Engineer: This site mixes exposed hydrophobic side chains with charged ones, so a binder has to cover greasy surface without stranding a charge away from water. The target is large ribosomal subunit protein uL10 from Hydrogenovibrio crunogenus, and the binder is a nanobody.

Target sequence: MALNIEDKKAVVEEVSAIIAEAGSMVAAEYRGLTVEQLTELRSKAREANVSVRVVKNTLVRRAVAGTKFEDMAETFSGPLIFAFSGEELGNAARVFKDFSKANEALVVKSLSIGEGVMDASQLAAIAALPTYDEALSKLLYVMKEPVAKVARGLVAIKEQKEAEAA

Starting nanobody: DVQLVESGGGLVQPGGSLRLSCAASGFTFSDYAMGWFRQAPGKEREFIGAIDWDGGATFYAISEKGRFTISRDNSKNTLYLQMNSLRPEDTAVYYCAKLKELGSFDSDSVLYWGQGTLVTVSS

Analyst: Every structure and binding effect here is computed rather than measured. Numbering runs sequentially along each chain, with no antibody scheme, and all changes are in the binder.

Engineer: The opening round is p.Ala57Val in CDR2, where alanine only grazes target Tyr30 and Arg31. Is that a gain, a loss or neutral for binding?

Analyst: A predicted gain, and it becomes the current lead. Val57 rests against target Tyr30 and Pro79, so its extra methyl groups probably cover ring surfaces that alanine hardly reaches.

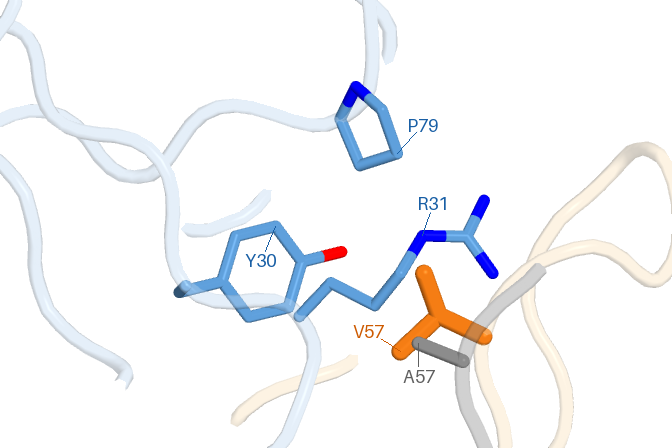
The p.Ala57Val change, old side chain gray and new orange, with target Tyr30, Arg31 and Pro79 in blue. The close-ups each come from a single predicted structure, whose polar contacts are dashed; only those that persist from model to model count as bonds in the text.

Engineer: Next come p.Leu99Gly, p.Leu102Val and p.Ser104Gly in CDR3. Leu99 has no stable contact and Ser104 brushes target Arg42. Leu102 lies against target Tyr30 and Val54, hydrogen-bonding backbone to backbone with the latter. Which direction does binding move?

Analyst: Sharply downward, as modelled. No reliable pose emerges, so contacts cannot explain it. Two glycines may loosen the loop while valine shortens a hydrophobic anchor.

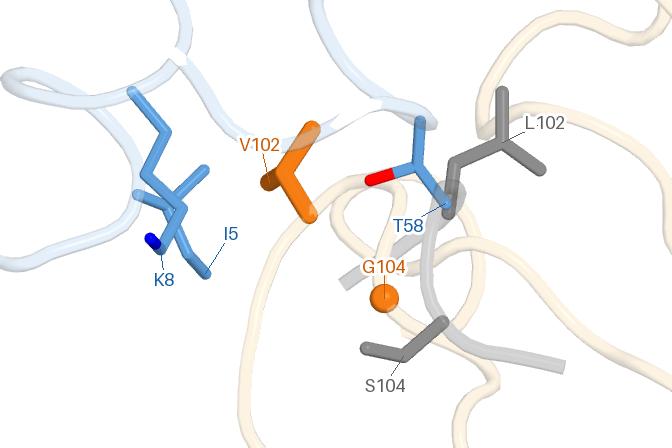
The p.Leu102Val and p.Ser104Gly changes, old binder overlaid on the new pose, with target Ile5, Lys8 and Thr58.

Engineer: Take p.Tyr32Ser in CDR1 with p.Phe105Leu in CDR3. Tyr32 touches target Asp7, and Phe105 covers target Val35 and Leu38 on a helix. Stronger binder, weaker binder or no change?

Analyst: A much weaker binder is predicted. Ser32 makes no lasting contact, and Leu105 reaches only target Val35. Losing either ring could be responsible.

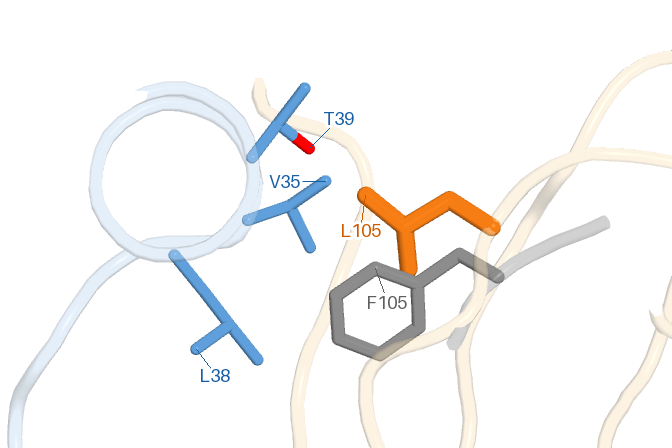
The p.Phe105Leu change with target Val35, Leu38 and Thr39.

Engineer: Now p.Gly56Asp in CDR2 joins p.Lys100Ser and p.Glu101Asp in CDR3. Gly56's backbone hydrogen-bonds to target Arg31, and Lys100 pairs with target Glu14. Glu101 pairs with target Arg42 and Arg53 and bonds to target Val54's backbone. How does this variant compare with the current lead?

Analyst: It is predicted to bind more tightly, and all three changes carry forward. Asp56 forms a salt bridge with target Arg31, while Ser100 skims target Val11 and Val55. Asp101 keeps the Arg42 bridge and backbone bond, lying against target Arg53 and Val54. The new charge pair plausibly helps, though no change is isolated.

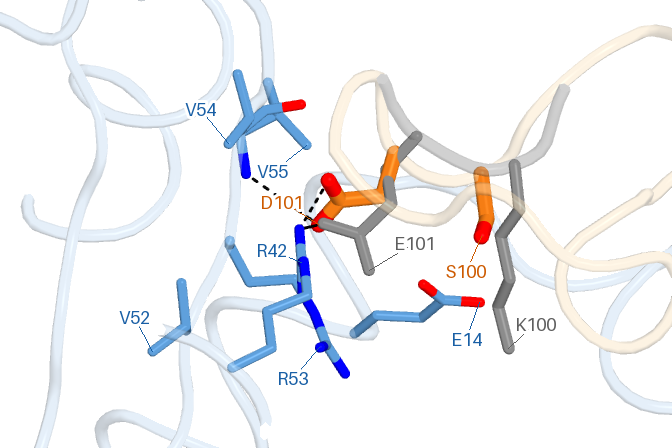
The p.Glu101Asp and p.Lys100Ser changes with target Glu14, Arg42, Arg53 and Val54.

Engineer: With p.Ser104Tyr, replacing the serine that brushes target Arg42, does the nanobody bind more tightly?

Analyst: No, about as tightly in the prediction, so serine stays. Tyr104 leans on that arginine and hydrogen-bonds to it, perhaps only repaying the cost of displacing water.

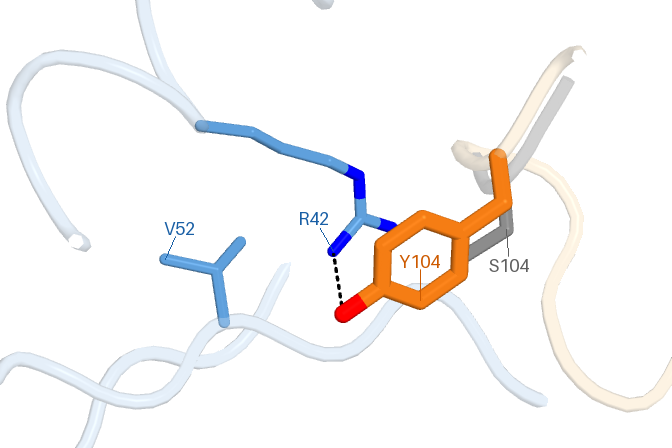
The p.Ser104Tyr change with target Arg42 and Val52.

Engineer: Then p.Asp101Phe replaces the aspartate that engages target Arg42, Arg53 and Val54. Gain, loss or neutral?

Analyst: A large computed loss. The ring touches both arginines but offers neither the salt bridge nor the bond to the target backbone, suggesting that this spot needs a polar partner.

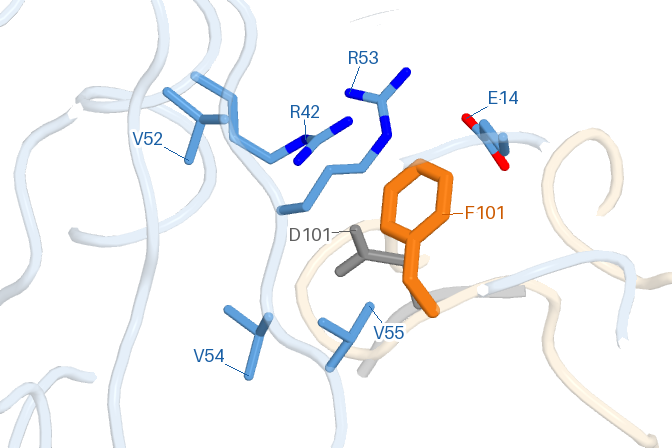
The p.Asp101Phe change with target Arg42, Arg53 and Val54.

Engineer: In CDR1, Ser30's backbone bonds to target Lys56, and Tyr32 now touches target Val11. Which way does binding move with p.Ser30Asp and p.Tyr32Phe?

Analyst: Predicted binding stays about flat, and neither is kept. The pose shifts, but Asp30 retains the backbone bond and Phe32 meets target Asp7 and Val11. The tyrosine hydroxyl seems dispensable in this pairing.

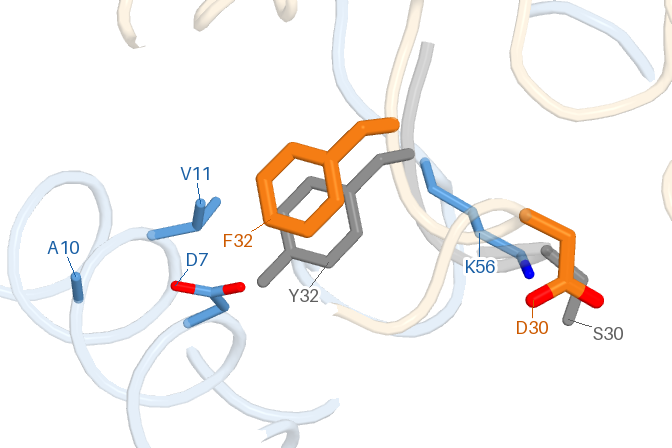
The p.Tyr32Phe and p.Ser30Asp changes with target Asp7, Val11 and Lys56.

Engineer: How about p.Asp101Glu, lengthening the acid beside target Arg42, Arg53 and Val54? Stronger, weaker or unchanged?

Analyst: Essentially unchanged, as computed, so aspartate stays. Glutamate preserves the salt bridge to target Arg42 and the bond to target Val54's backbone. Here the carboxylate apparently matters more than its reach.

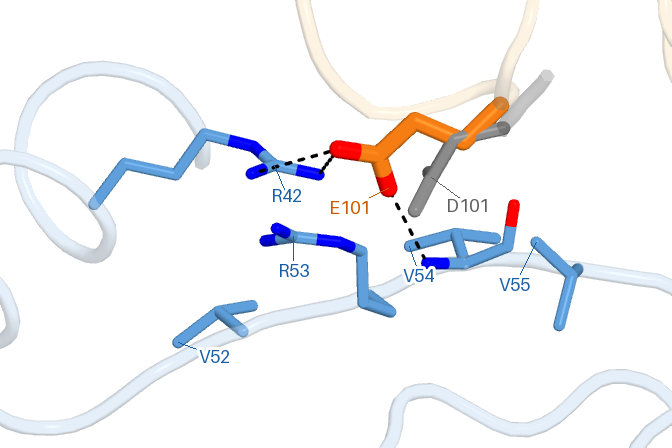
The p.Asp101Glu change with target Arg42, Arg53 and Val54.

Engineer: This round combines p.Val57Ile, p.Asp101Leu and p.Phe105Tyr. On the target, the valine touches Tyr30 and Pro79, the aspartate Arg42, Arg53 and Val54, and the phenylalanine Val35 and Leu38. How does binding compare with the current lead's?

Analyst: It is predicted to be far weaker, with no trustworthy pose to interpret. Removing the carboxylate is a reasonable suspect, given p.Asp101Phe, but the other changes may contribute.

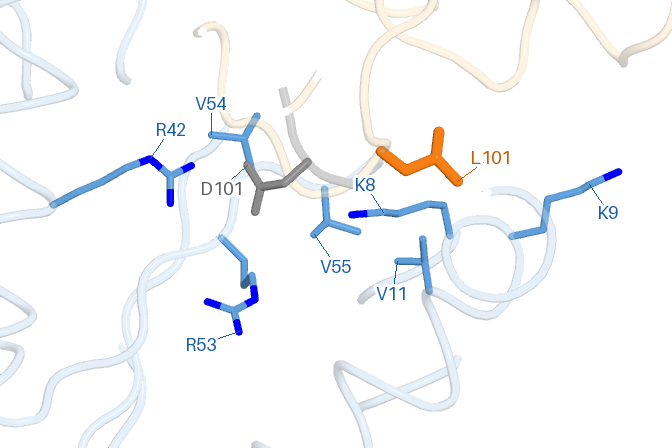
The p.Asp101Leu change with target Lys8, Val11, Arg42 and Arg53.

Engineer: In CDR3, Gly103 bonds through its backbone to target Arg42. Does p.Gly103Tyr bind more tightly than the current lead?

Analyst: No, less tightly by prediction. Tyrosine reaches target Leu38, Leu41, Arg42, Val52, Val54 and Ile81. Yet binder Asp101 loses its bridge to target Arg42, and binder Leu102 leaves target Tyr30. The added bulk seems to disturb its neighbours.

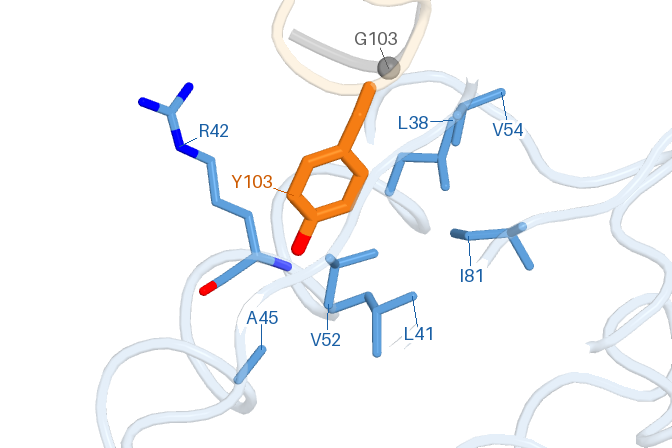
The p.Gly103Tyr change with target Leu38, Leu41, Arg42 and Ile81.

Engineer: Next is p.Ser30Asp with p.Asp106Glu. Ser30 has its backbone bond to target Lys56, while Asp106 in CDR3 has no regular target partner. Gain, loss or neutral?

Analyst: A slight predicted gain, and both enter the current lead. Asp30 keeps the same bond and Glu106 still lacks a partner, so the contacts do not explain it.

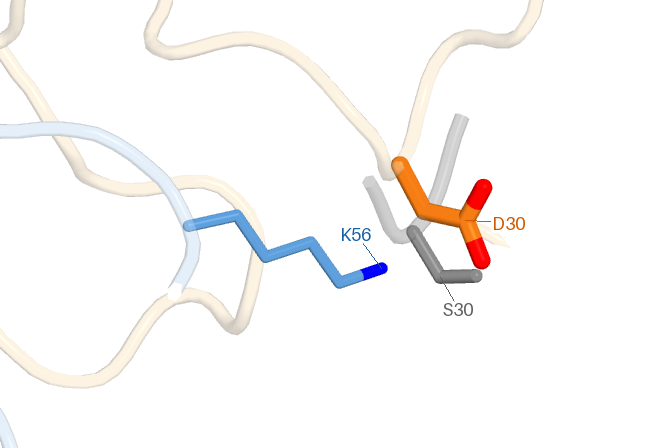
The p.Ser30Asp change with target Lys56.

Engineer: Now take p.Asp30Ser with p.Asp101Glu. Asp30 bonds to target Lys56, and Asp101 now bridges target Arg42 and Arg53 while touching target Val54. Where does binding go?

Analyst: Downward, in the prediction. Both positions keep their polar contacts, but Glu101 no longer nestles against target Val54, and CDR1 loses contact with target Val11 and Leu59. Since p.Asp101Glu alone is neutral in the earlier lead, the reversal at binder position 30, or the combination, may be responsible.

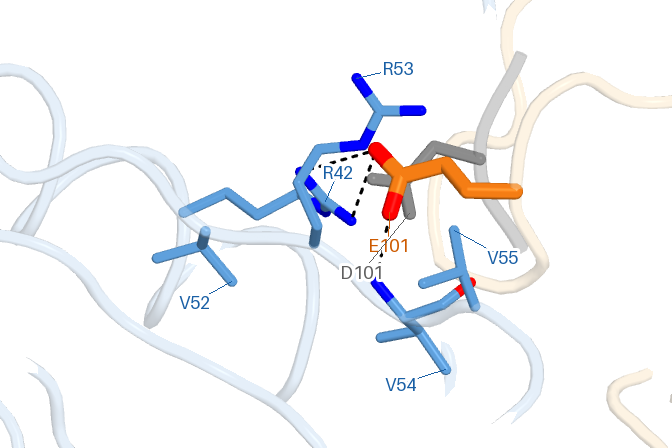
The p.Asp101Glu change with target Arg42, Arg53 and Val54.

Engineer: Consider p.Asp31Phe, p.Trp53Val and p.Phe105Ile. Asp31 in CDR1 pairs with target Lys56 and touches target Leu59. Trp53 in CDR2 spans target loop residues Val54, Val55 and Lys56, and Phe105 covers target Val35 and Leu38. Stronger, weaker or no change?

Analyst: Much weaker, as modelled, with a shifted pose. Phe31 touches target Asp7, Lys8, Lys56 and Leu59 but forfeits the salt bridge. Val53 retains only target Lys56, and Ile105 only target Val35. Lost hydrophobic cover probably contributes, though the blame cannot be divided.

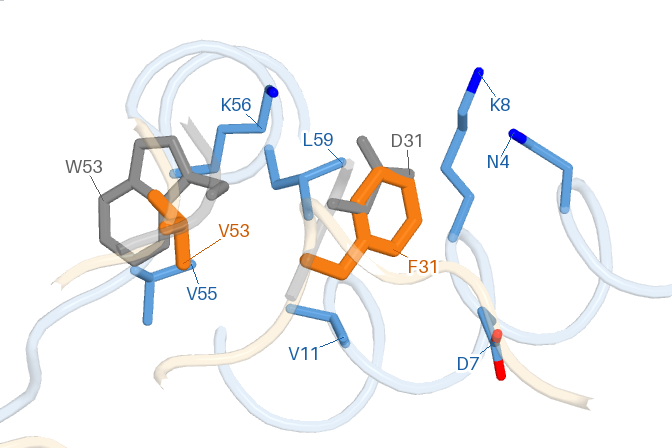
The p.Asp31Phe and p.Trp53Val changes with target Asp7, Lys8, Val55, Lys56 and Leu59.

Engineer: Does p.Trp53Gln alone, replacing the ring over target Val54, Val55 and Lys56, tighten binding?

Analyst: No, predicted binding is far weaker. Glutamine touches only the lysine, and binder Asp56 loses its bridge to target Arg31. A slim polar side chain probably cannot shield the valines as the broad indole does.

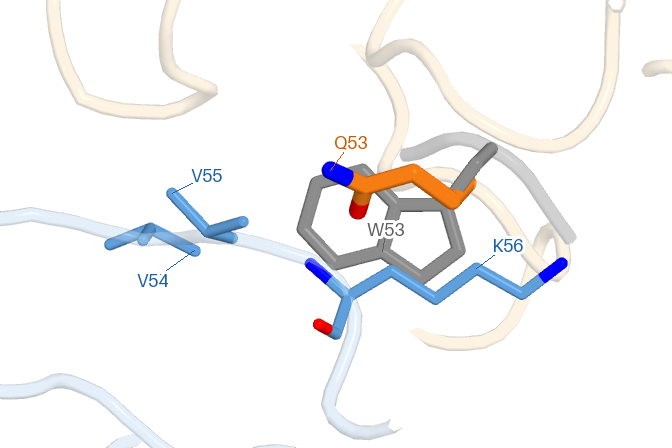
The p.Trp53Gln change with target Val54, Val55 and Lys56.

Engineer: Then come p.Gly103Phe and p.Phe105Met, at the glycine bonded to target Arg42 and the ring on target Val35 and Leu38. Gain, loss or neutral?

Analyst: A large predicted loss. Phe103 contacts target Tyr30, Leu38, Arg42, Val54 and Ile81 without the backbone bond, while Met105 merely skirts the helix. Crowding at one position and thin packing at the other could both count.

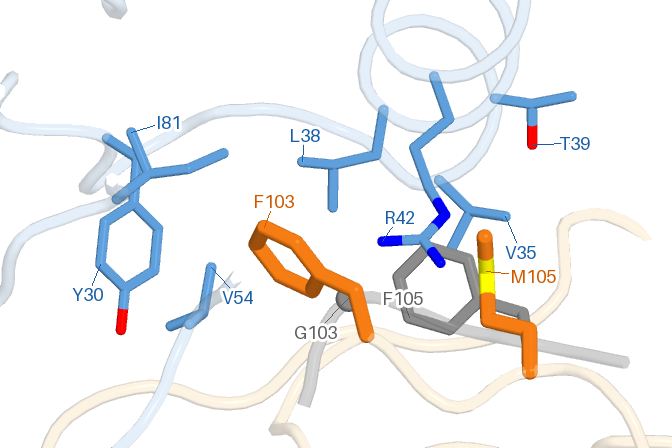
The p.Gly103Phe and p.Phe105Met changes with target Tyr30, Val35, Leu38 and Arg42.

Engineer: With p.Trp53Asp, an acid replaces the tryptophan across target Val54, Val55 and Lys56. Which direction does binding move?

Analyst: Steeply downward, by computation. Asp53 forms a salt bridge with the lysine but abandons both valines. As with glutamine, the missing hydrophobic surface is the likely cost, and a charge pair does not make up for it.

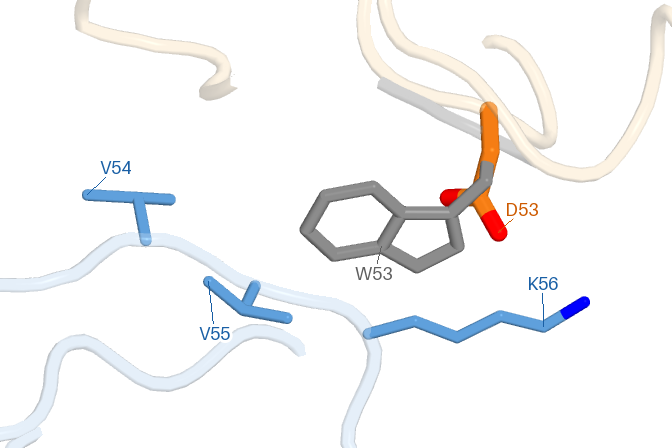
The p.Trp53Asp change with target Val54, Val55 and Lys56.

Engineer: Take p.Gly26His with p.Asp101Tyr. Gly26 in CDR1 grazes target Asn4, and Asp101 holds target Arg42, Arg53 and Val54. Stronger, weaker or unchanged?

Analyst: Far weaker binding is expected. His26 only brushes target Leu3, Asn4 and Asp7. Tyr101 rests on target Arg53, without the salt bridges or backbone bond, which again points to the missing carboxylate.

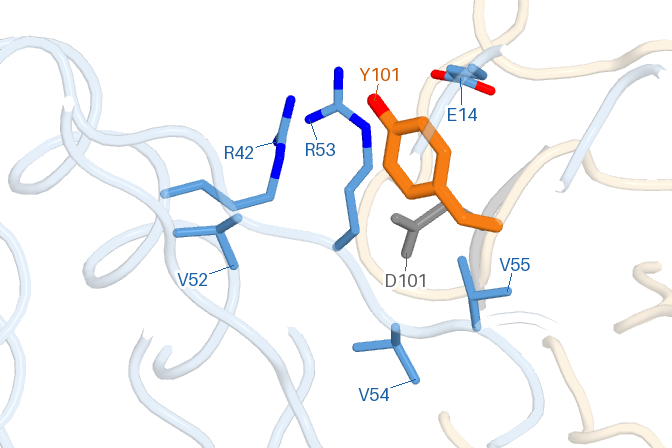
The p.Asp101Tyr change with target Arg42, Arg53 and Val54.

Engineer: Which design comes out best overall?

Analyst: The one carrying p.Ser30Asp, p.Gly56Asp, p.Ala57Val, p.Lys100Ser, p.Glu101Asp and p.Asp106Glu. Its predicted binding is far better than the starting design's, and its interface is modelled with confidence.

Its sequence: DVQLVESGGGLVQPGGSLRLSCAASGFTFDDYAMGWFRQAPGKEREFIGAIDWDGDVTFYAISEKGRFTISRDNSKNTLYLQMNSLRPEDTAVYYCAKLSDLGSFESDSVLYWGQGTLVTVSS

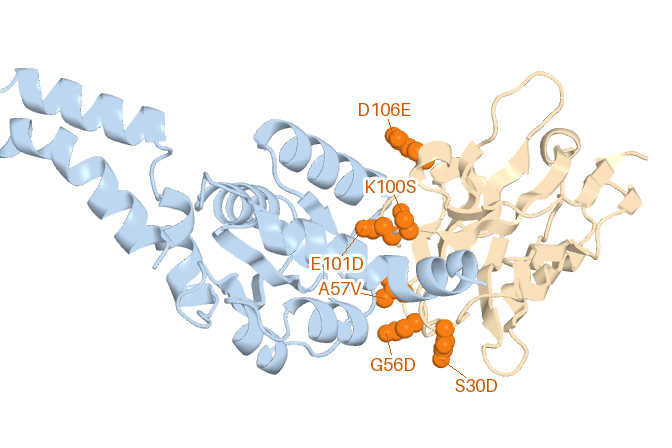
The whole final complex, target pale blue and binder pale orange, with side chains that differ from the start as orange spheres.

Engineer: So what does this target want from a binder?

Analyst: The predictions favor acids facing its basic residues. The clearest case is binder position 101, where a carboxylate meets target Arg42, Arg53 and the Val54 backbone, and aspartate does at least as well as glutamate. Binder Asp56 and Asp31 pair with target Arg31 and Lys56 respectively, though neither is tested alone.

They also favor hydrophobic cover: binder Trp53 across target Val54 to Lys56, and binder Val57 against target Tyr30 and Pro79. Leu102, Phe105 and a ring at position 32 of the binder look worth keeping, on evidence from combined changes only. Binder Phe59 also covers target Tyr30, Val35 and Leu38, but is never varied.

They disfavor smaller polar replacements for binder Trp53, uncharged bulk at 101, and aromatic rings in place of Gly103, where extra contacts seem to come at the expense of those already holding the interface together.